The surface covered by this nanobody ran along an exposed β-strand of its target, the loops at either end, and a neighbouring patch rich in hydrophobic side chains. The target was a T9SS type A sorting domain-containing protein from Flavobacteriaceae. All structures here were computed, and every effect on binding reflects a model's judgement of the interface rather than a measurement.

Target sequence: MHPNPAINFLQISGLIETQDYKIYNSLGKEVKNGSISNQEKINIQNLTKGIYFLNFANGSTFKFLKE

Starting nanobody: DVQLVESGGGLVQAGGSLRVSCAASGRTFSIQAEGWFRQAPGKEREFVAAIISGDGSTYYADSVKGRFTISRDSAKNTVYLQMNSLKPEDTAVYYCAALVVTRDPSEGRLNLTFYWGQGTQVTVSS

Predicted starting complex, target first:
Amino acid sequence: MHPNPAINFLQISGLIETQDYKIYNSLGKEVKNGSISNQEKINIQNLTKGIYFLNFANGSTFKFLKE
Amino acid sequence: DVQLVESGGGLVQAGGSLRVSCAASGRTFSIQAEGWFRQAPGKEREFVAAIISGDGSTYYADSVKGRFTISRDSAKNTVYLQMNSLKPEDTAVYYCAALVVTRDPSEGRLNLTFYWGQGTQVTVSS
Repeated sequence: MHPNPAINFLQISGLIETQDYKIYNSLGKEVKNGSISNQEKINIQNLTKGIYFLNFANGSTFKFLKE
Repeated sequence: DVQLVESGGGLVQAGGSLRVSCAASGRTFSIQAEGWFRQAPGKEREFVAAIISGDGSTYYADSVKGRFTISRDSAKNTVYLQMNSLKPEDTAVYYCAALVVTRDPSEGRLNLTFYWGQGTQVTVSS
């Protein structure tokens, strides 16, 4: 049995303008922030495994699992 | 992919109500969230409301809380925005949006893609 390949990047498409973002861990702590434009990637290579929340300045939130 | 078509826009007097609809087609099983944004002339597109596909949680901008309600009919792949107590400042083009998430394990990547409809005009006269 092989583990799934690690996910090291989030690629964001369909943005109409540059968005500020924040990433929170499962304890609610901000662990990363930045700005992202359409088709750009957020590097999450340094995040430890666990559940995270990606929040954009426009109010959108996405939960993801780092494995 | 996903196509979104809005309908239900129109002219309404202040204090009135209007419901806009967003029908999704294509690979709709991949949609993680759906929502509404709006853009008034000369302003940037702003968040209005969202509904999460998995648990049905809803979120609203402060400017519309208590007046607008987002809901989803999963059998029809349609999201509704019920807008009550409308004000002239609610005048805008309302855009439906969907967030689709796909994995590309060969690239070590999650892809988050926003899809947008072409918009429906809502005009609130004083």

Residues are numbered sequentially along each chain, without an antibody numbering scheme. In the starting model, the binder's CDR3 lay alongside the target from Asn8 to Ser13, pairing with it through backbone hydrogen bonds from Gly108, Leu110, Leu112 and Phe114. Each variant was built on and compared with the baseline, the best design up to that point.

The P105Y substitution in CDR3 came out ahead in the prediction. Proline had rested against target Pro5, whereas tyrosine reached both Pro5 and Ile7, and the binder's framework Phe47 gained contact with target Ser60. A broad aromatic ring may have covered this nonpolar loop better, though removing proline also frees the backbone. Tyr105 entered the baseline.

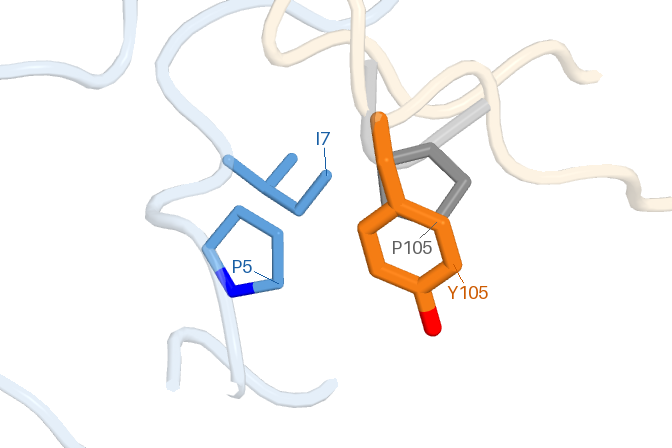
P105Y beside target Pro5 and Ile7, with the old side chain in gray, the new one in orange and target residues in blue. Here and below, any dashes link polar atoms that lie close in one sampled model; the discussion ignores those that don't recur across predictions.

With R109G and T113E together in CDR3, predicted affinity fell. Arg109 had lain against target Phe9, Gln11 and Lys41 and hydrogen-bonded to Gln11, but glycine only grazed Phe9. Glu113 had little of threonine's contact with target Ser13, and the backbone bond from binder Gly108 to target Phe9 disappeared, although new contacts formed nearby. The strand pairing may have loosened, but neither substitution could be blamed individually. The baseline stood.

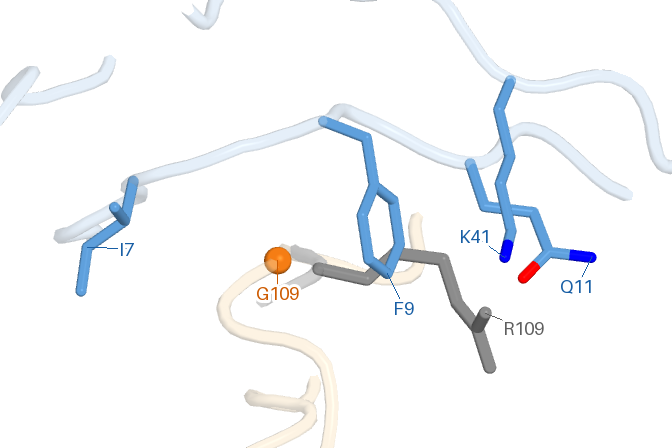
R109G with target Ile7, Phe9, Gln11 and Lys41.

Q32Y, in CDR1, raised predicted affinity. Glutamine had made no steady contact with the target, while tyrosine settled against target Phe62, which CDR3 already touched. Adding an aromatic ring at the edge of this hydrophobic patch probably buried more of it, enough to outweigh the loss of binder Tyr105's contact with target Ile7. The baseline now carried Tyr32 and Tyr105.

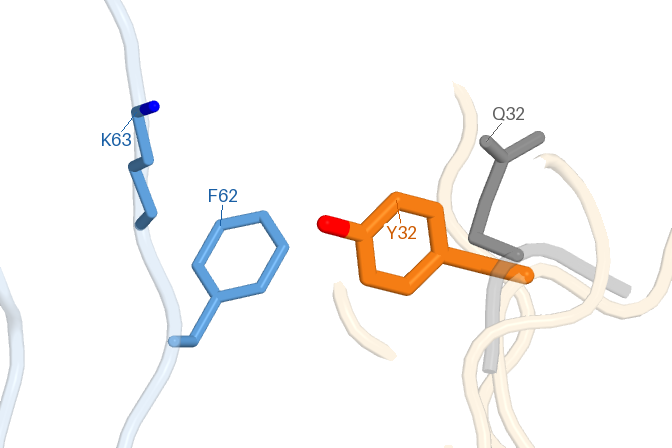
Q32Y with target Phe62 and Lys63.

The L112E variant dropped far behind in the prediction. Leu112 had made backbone bonds to target Gln11 and Ser13, with its side chain against Ile12 and Phe62. With glutamate, the model could not place the binder reliably, so there were no new contacts to read. A likely cause was the cost of taking a charge out of water and putting it among nonpolar groups. Leucine was kept.

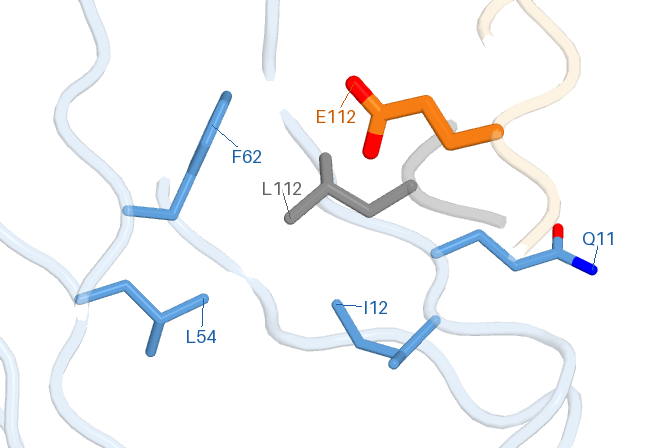
L112E laid onto the earlier design's pose, with target Gln11, Ile12, Leu54 and Phe62.

Y105F left predicted affinity essentially unchanged. Phenylalanine met target Pro5 just as tyrosine had, suggesting that the hydroxyl group contributed little here. The baseline retained tyrosine.

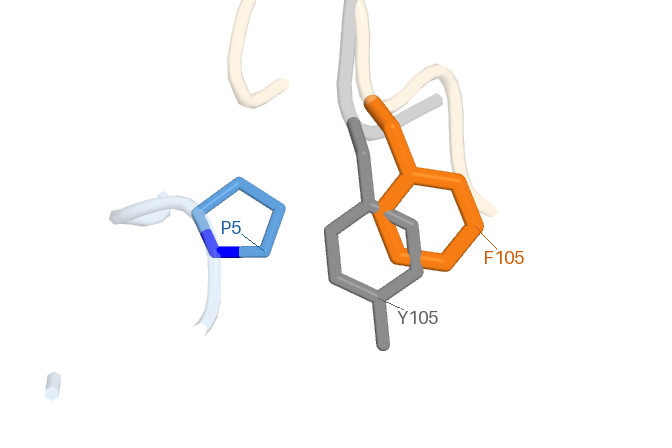
Y105F next to target Pro5.

L110I caused a large fall in predicted affinity. Isoleucine preserved leucine's backbone bonds to target Phe9 and Gln11 and its contacts with Leu10 and Phe62, and also touched Ile7. Despite gains elsewhere, however, the binder's framework residues Phe37 and Phe47 left target Ser60, and its Glu44 lost contact with target Glu17. Isoleucine branches closer to the backbone than leucine does, and that difference may have shifted how the whole binder sat. The substitution was discarded.

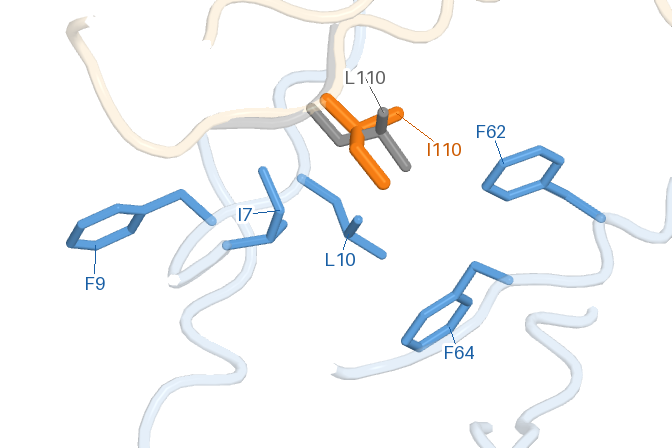
L110I among target Ile7, Phe9, Leu10, Phe62 and Phe64.

The CDR3 pair S106A and R109V came out ahead in the prediction. Position 106 had no steady target contact as either serine or alanine. Val109 kept arginine's contact with target Phe9, gave up those with Gln11 and Lys41, and removed a positive charge from beside that lysine. Valine also favors β-strands, unlike the glycine tried earlier. These were plausible advantages, but neither substitution was tested alone, so the credit belonged to the pair. Both joined the baseline, in which binder Leu110 now also touched target Asn4 and Ala6.

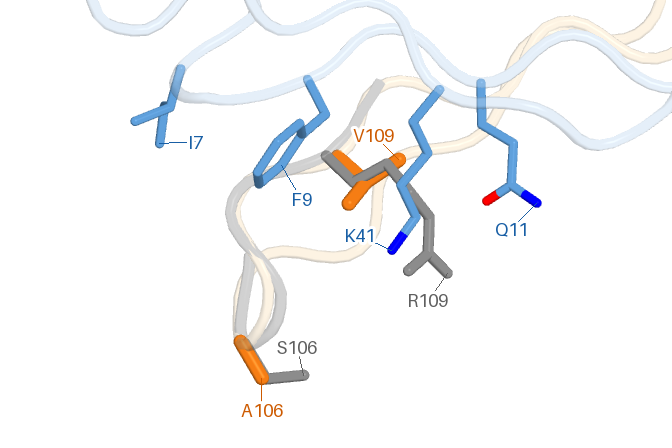
R109V and S106A, with target Ile7, Phe9, Gln11 and Lys41.

Combining N111H with L112F sent predicted affinity sharply down. His111 leaned on target Gln11, which asparagine had only brushed. Phe112 retained leucine's backbone bonds and its contacts with target Ile12 and Phe62, and extended to Phe64. Other contacts appeared too, but binder Val101 and Leu110 both lost Phe62. The larger ring may have crowded its neighbours off the patch, although the histidine could also have contributed. Neither was adopted.

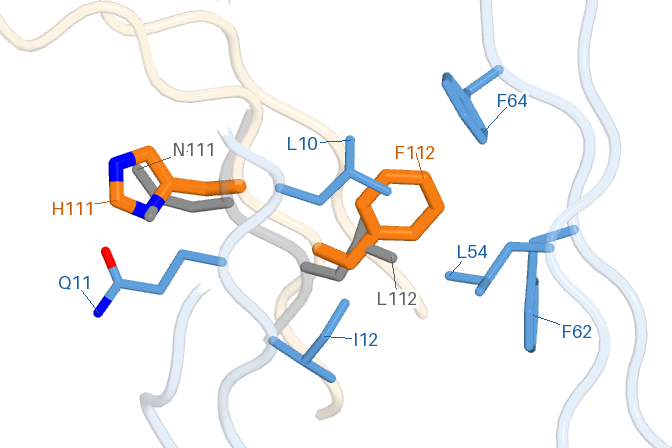
L112F and N111H, with target Leu10, Gln11, Ile12, Leu54, Phe62 and Phe64.

Tried again on the updated baseline, L110I came out behind in the prediction. Leucine had touched target Asn4, Ala6, Leu10 and Phe62, whereas isoleucine touched only Ile7 and Leu10, and binder Leu99 lost Phe62 as well. The backbone bonds survived, pointing to side-chain shape as the probable difficulty. Leu110 stayed.

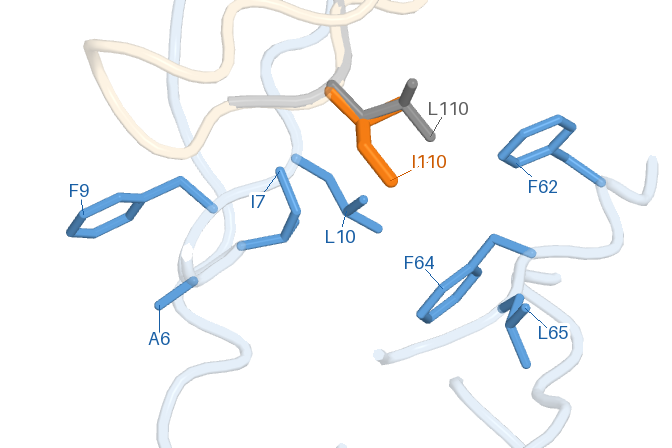
L110I with target Ala6, Ile7, Phe9, Leu10, Phe62, Phe64 and Leu65.

E107R made no real difference to predicted binding. Glu107 had formed a backbone hydrogen bond with target Asn8, while arginine merely skimmed Gln11, and binder Tyr105 regained contact with target Pro5. Tolerance of a charge reversal suggested that this CDR3 side chain mattered little to the interface. The baseline was left as it was.

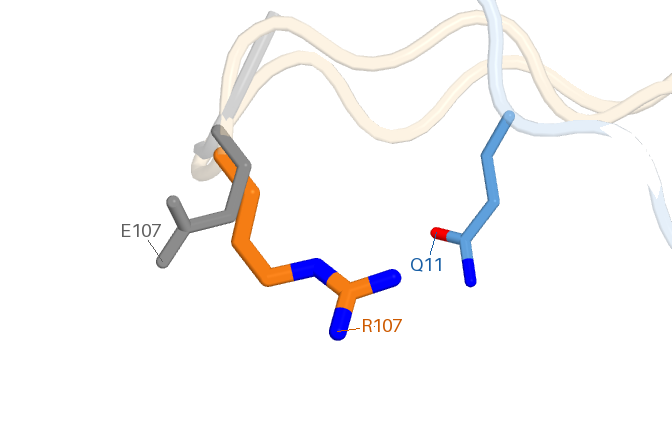
E107R near target Gln11.

N111D lowered predicted affinity by a wide margin. Asparagine and aspartate each made only glancing contact with target Gln11, so the contacts did not explain the result. A negative charge in the middle of the pairing strand may have been unfavorable, or the amide may have helped CDR3 hold its shape. Asn111 was retained.

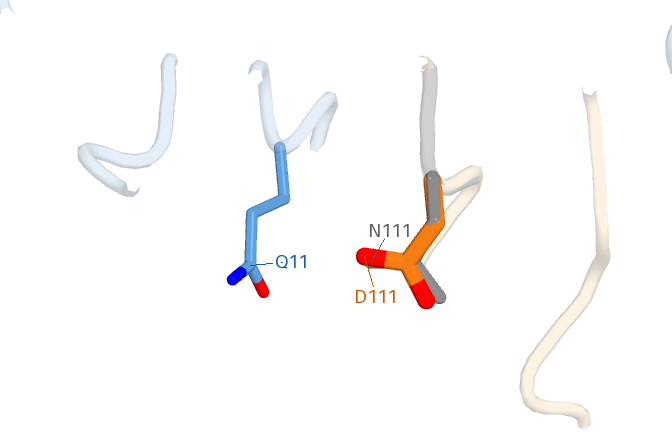
N111D near target Gln11.

A variant carrying G54S and L110I fell behind in the prediction. Binder position 54, in CDR2, made no steady target contact before or after. Ile110 again traded target Asn4, Ala6 and Phe62 for Ile7, while framework Phe37 picked up target Asn58. The outcome resembled that of L110I alone on this baseline, giving no sign that the serine compensated, and both were set aside.

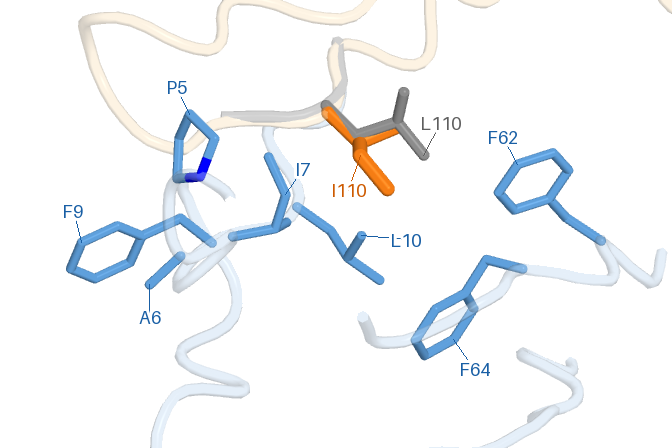
L110I with target Pro5, Ala6, Ile7, Phe9, Leu10, Phe62 and Phe64.

When L110I was paired with N111D, predicted affinity fell steeply. The model found no dependable arrangement to replace Leu110's hydrophobic contacts and backbone bonds or Asn111's light touch on target Gln11. Each substitution had already been unfavorable alone, and together they presumably unsettled the middle of the paired strand. The baseline held.

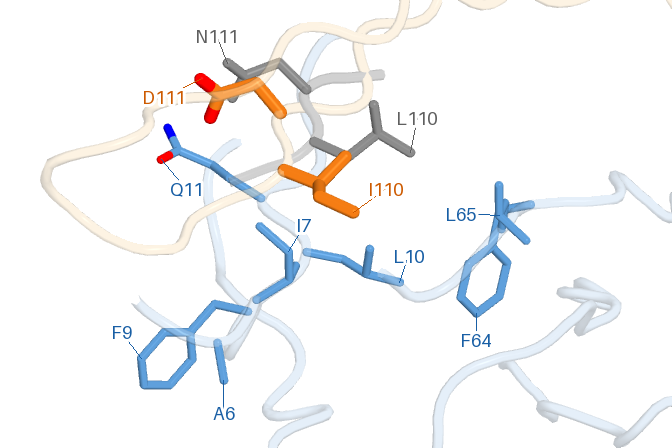
L110I and N111D, with target Ala6, Ile7, Phe9, Leu10, Gln11, Phe64 and Leu65.

L112K ended up far behind in the prediction. Where leucine had nestled against target Ile12 and Phe62, lysine left the binding geometry uncertain. Since glutamate had done the same, the likely problem was burying a charge of either sign at this hydrophobic site. Leu112 remained.

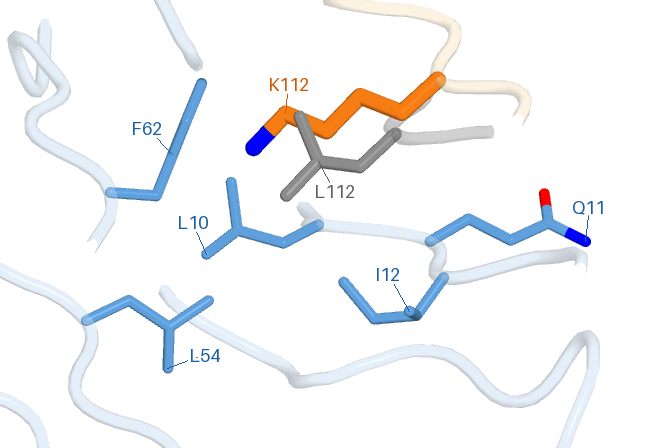
L112K laid onto the earlier design's pose, with target Leu10, Gln11, Ile12, Leu54 and Phe62.

Predicted affinity dropped heavily with L110S. Serine kept the backbone bonds to target Phe9 and Gln11, and both it and binder Arg103 formed hydrogen bonds to the backbone of target Pro5. However, leucine's contacts with target Asn4, Ala6, Leu10 and Phe62 all vanished. The new polar bonds apparently could not make up for leaving that space unfilled, and the variant was not carried forward.

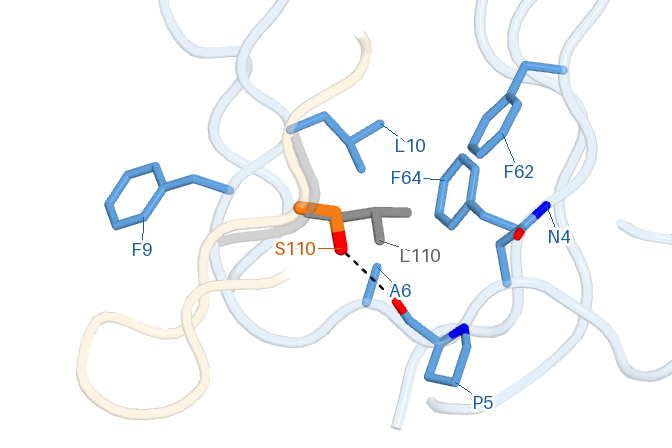
L110S with target Asn4, Pro5, Ala6, Phe9, Leu10, Phe62 and Phe64.

V100S together with L110I came out behind in the prediction. Neither valine nor serine at CDR3 position 100 touched the target steadily. Ile110 held on to target Leu10 and Phe62 this time, but exchanged Asn4 and Ala6 for Ile7, and framework Phe37 and Phe47 again lost target Ser60. The isoleucine was probably enough to account for the decline, given its effect alone. The baseline did not change.

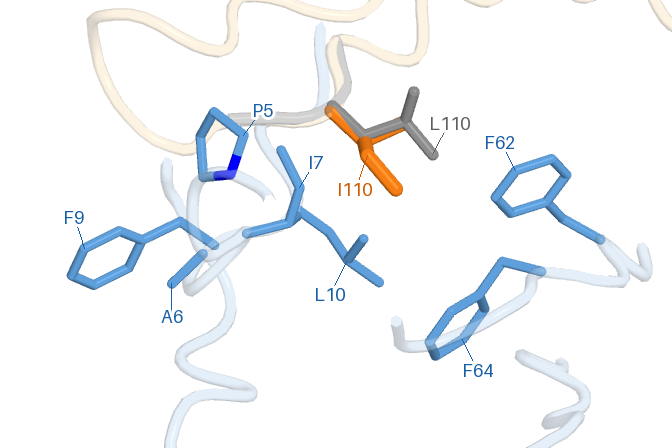
L110I in the variant that also carried V100S, with target Pro5, Ala6, Ile7, Phe9, Leu10, Phe62 and Phe64.

With T113V, predicted affinity held level. Valine has nearly the same shape as threonine and lay against target Ser13 in the same way, implying that the threonine hydroxyl was dispensable. The baseline kept Thr113.

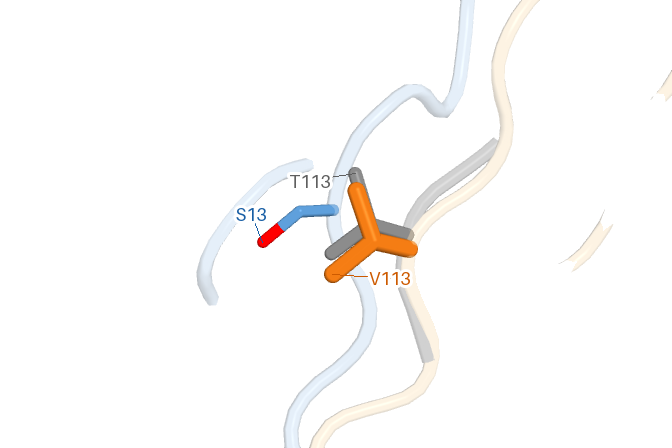
T113V against target Ser13.

L110V produced a large loss of predicted affinity. Like isoleucine, valine maintained the backbone bonds and touched target Ile7 and Leu10, but it missed Asn4, Ala6 and Phe62. Being both shorter than leucine and branched next to the backbone, it probably filled the site poorly despite being hydrophobic. Leucine stayed in place.

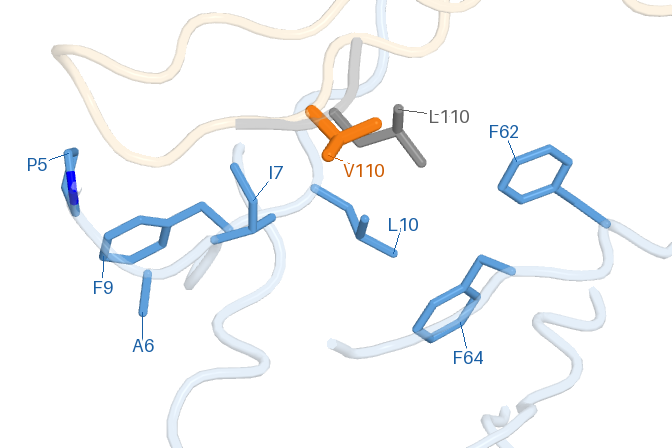
L110V with target Pro5, Ala6, Ile7, Phe9, Leu10, Phe62 and Phe64.

The best design overall therefore carried Q32Y, P105Y, S106A and R109V. It came out far ahead of the starting nanobody in the prediction, with a confidently modelled interface.

Final nanobody: DVQLVESGGGLVQAGGSLRVSCAASGRTFSIYAEGWFRQAPGKEREFVAAIISGDGSTYYADSVKGRFTISRDSAKNTVYLQMNSLKPEDTAVYYCAALVVTRDYAEGVLNLTFYWGQGTQVTVSS

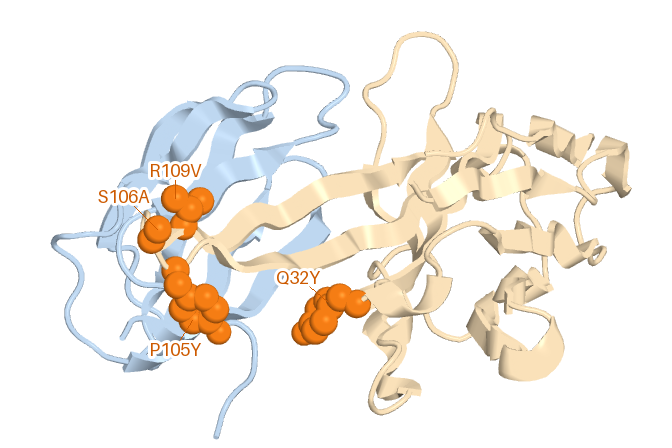
The whole final complex, with the target in pale blue, the binder in pale orange and the side chains that differ from the start as orange spheres.

Taken together, the predictions favored a binder that paired with the target's edge strand and covered the hydrophobic patch beside it. Binder Gly108, Leu110, Leu112 and Phe114 supplied the backbone bonds, while Leu99, Val101, Leu110 and Leu112 gathered around target Phe62. An aromatic side chain at binder position 32 was a useful addition there, with the final tyrosine also hydrogen-bonding to target Asn4. Framework Trp116 met target Gly14 and Ile16, and Phe37 and Phe47 met Ser60, though these positions were never varied.

Binder positions 110 and 112 were the most clearly demanding, and the predictions preferred leucine at both. They argued against isoleucine, valine or serine at 110, either charge at 112, aspartate at 111, and the His111 and Phe112 combination. They favored Val109 with Ala106, and disfavored Gly109 with Glu113. Tyrosine and phenylalanine served equally at 105, although Tyr105 had no steady target contact in the final model, while 107 accepted either charge and 113 took threonine or valine. Above all, the models favored keeping the two leucines and the paired strand intact while adding nonpolar contact around their edges.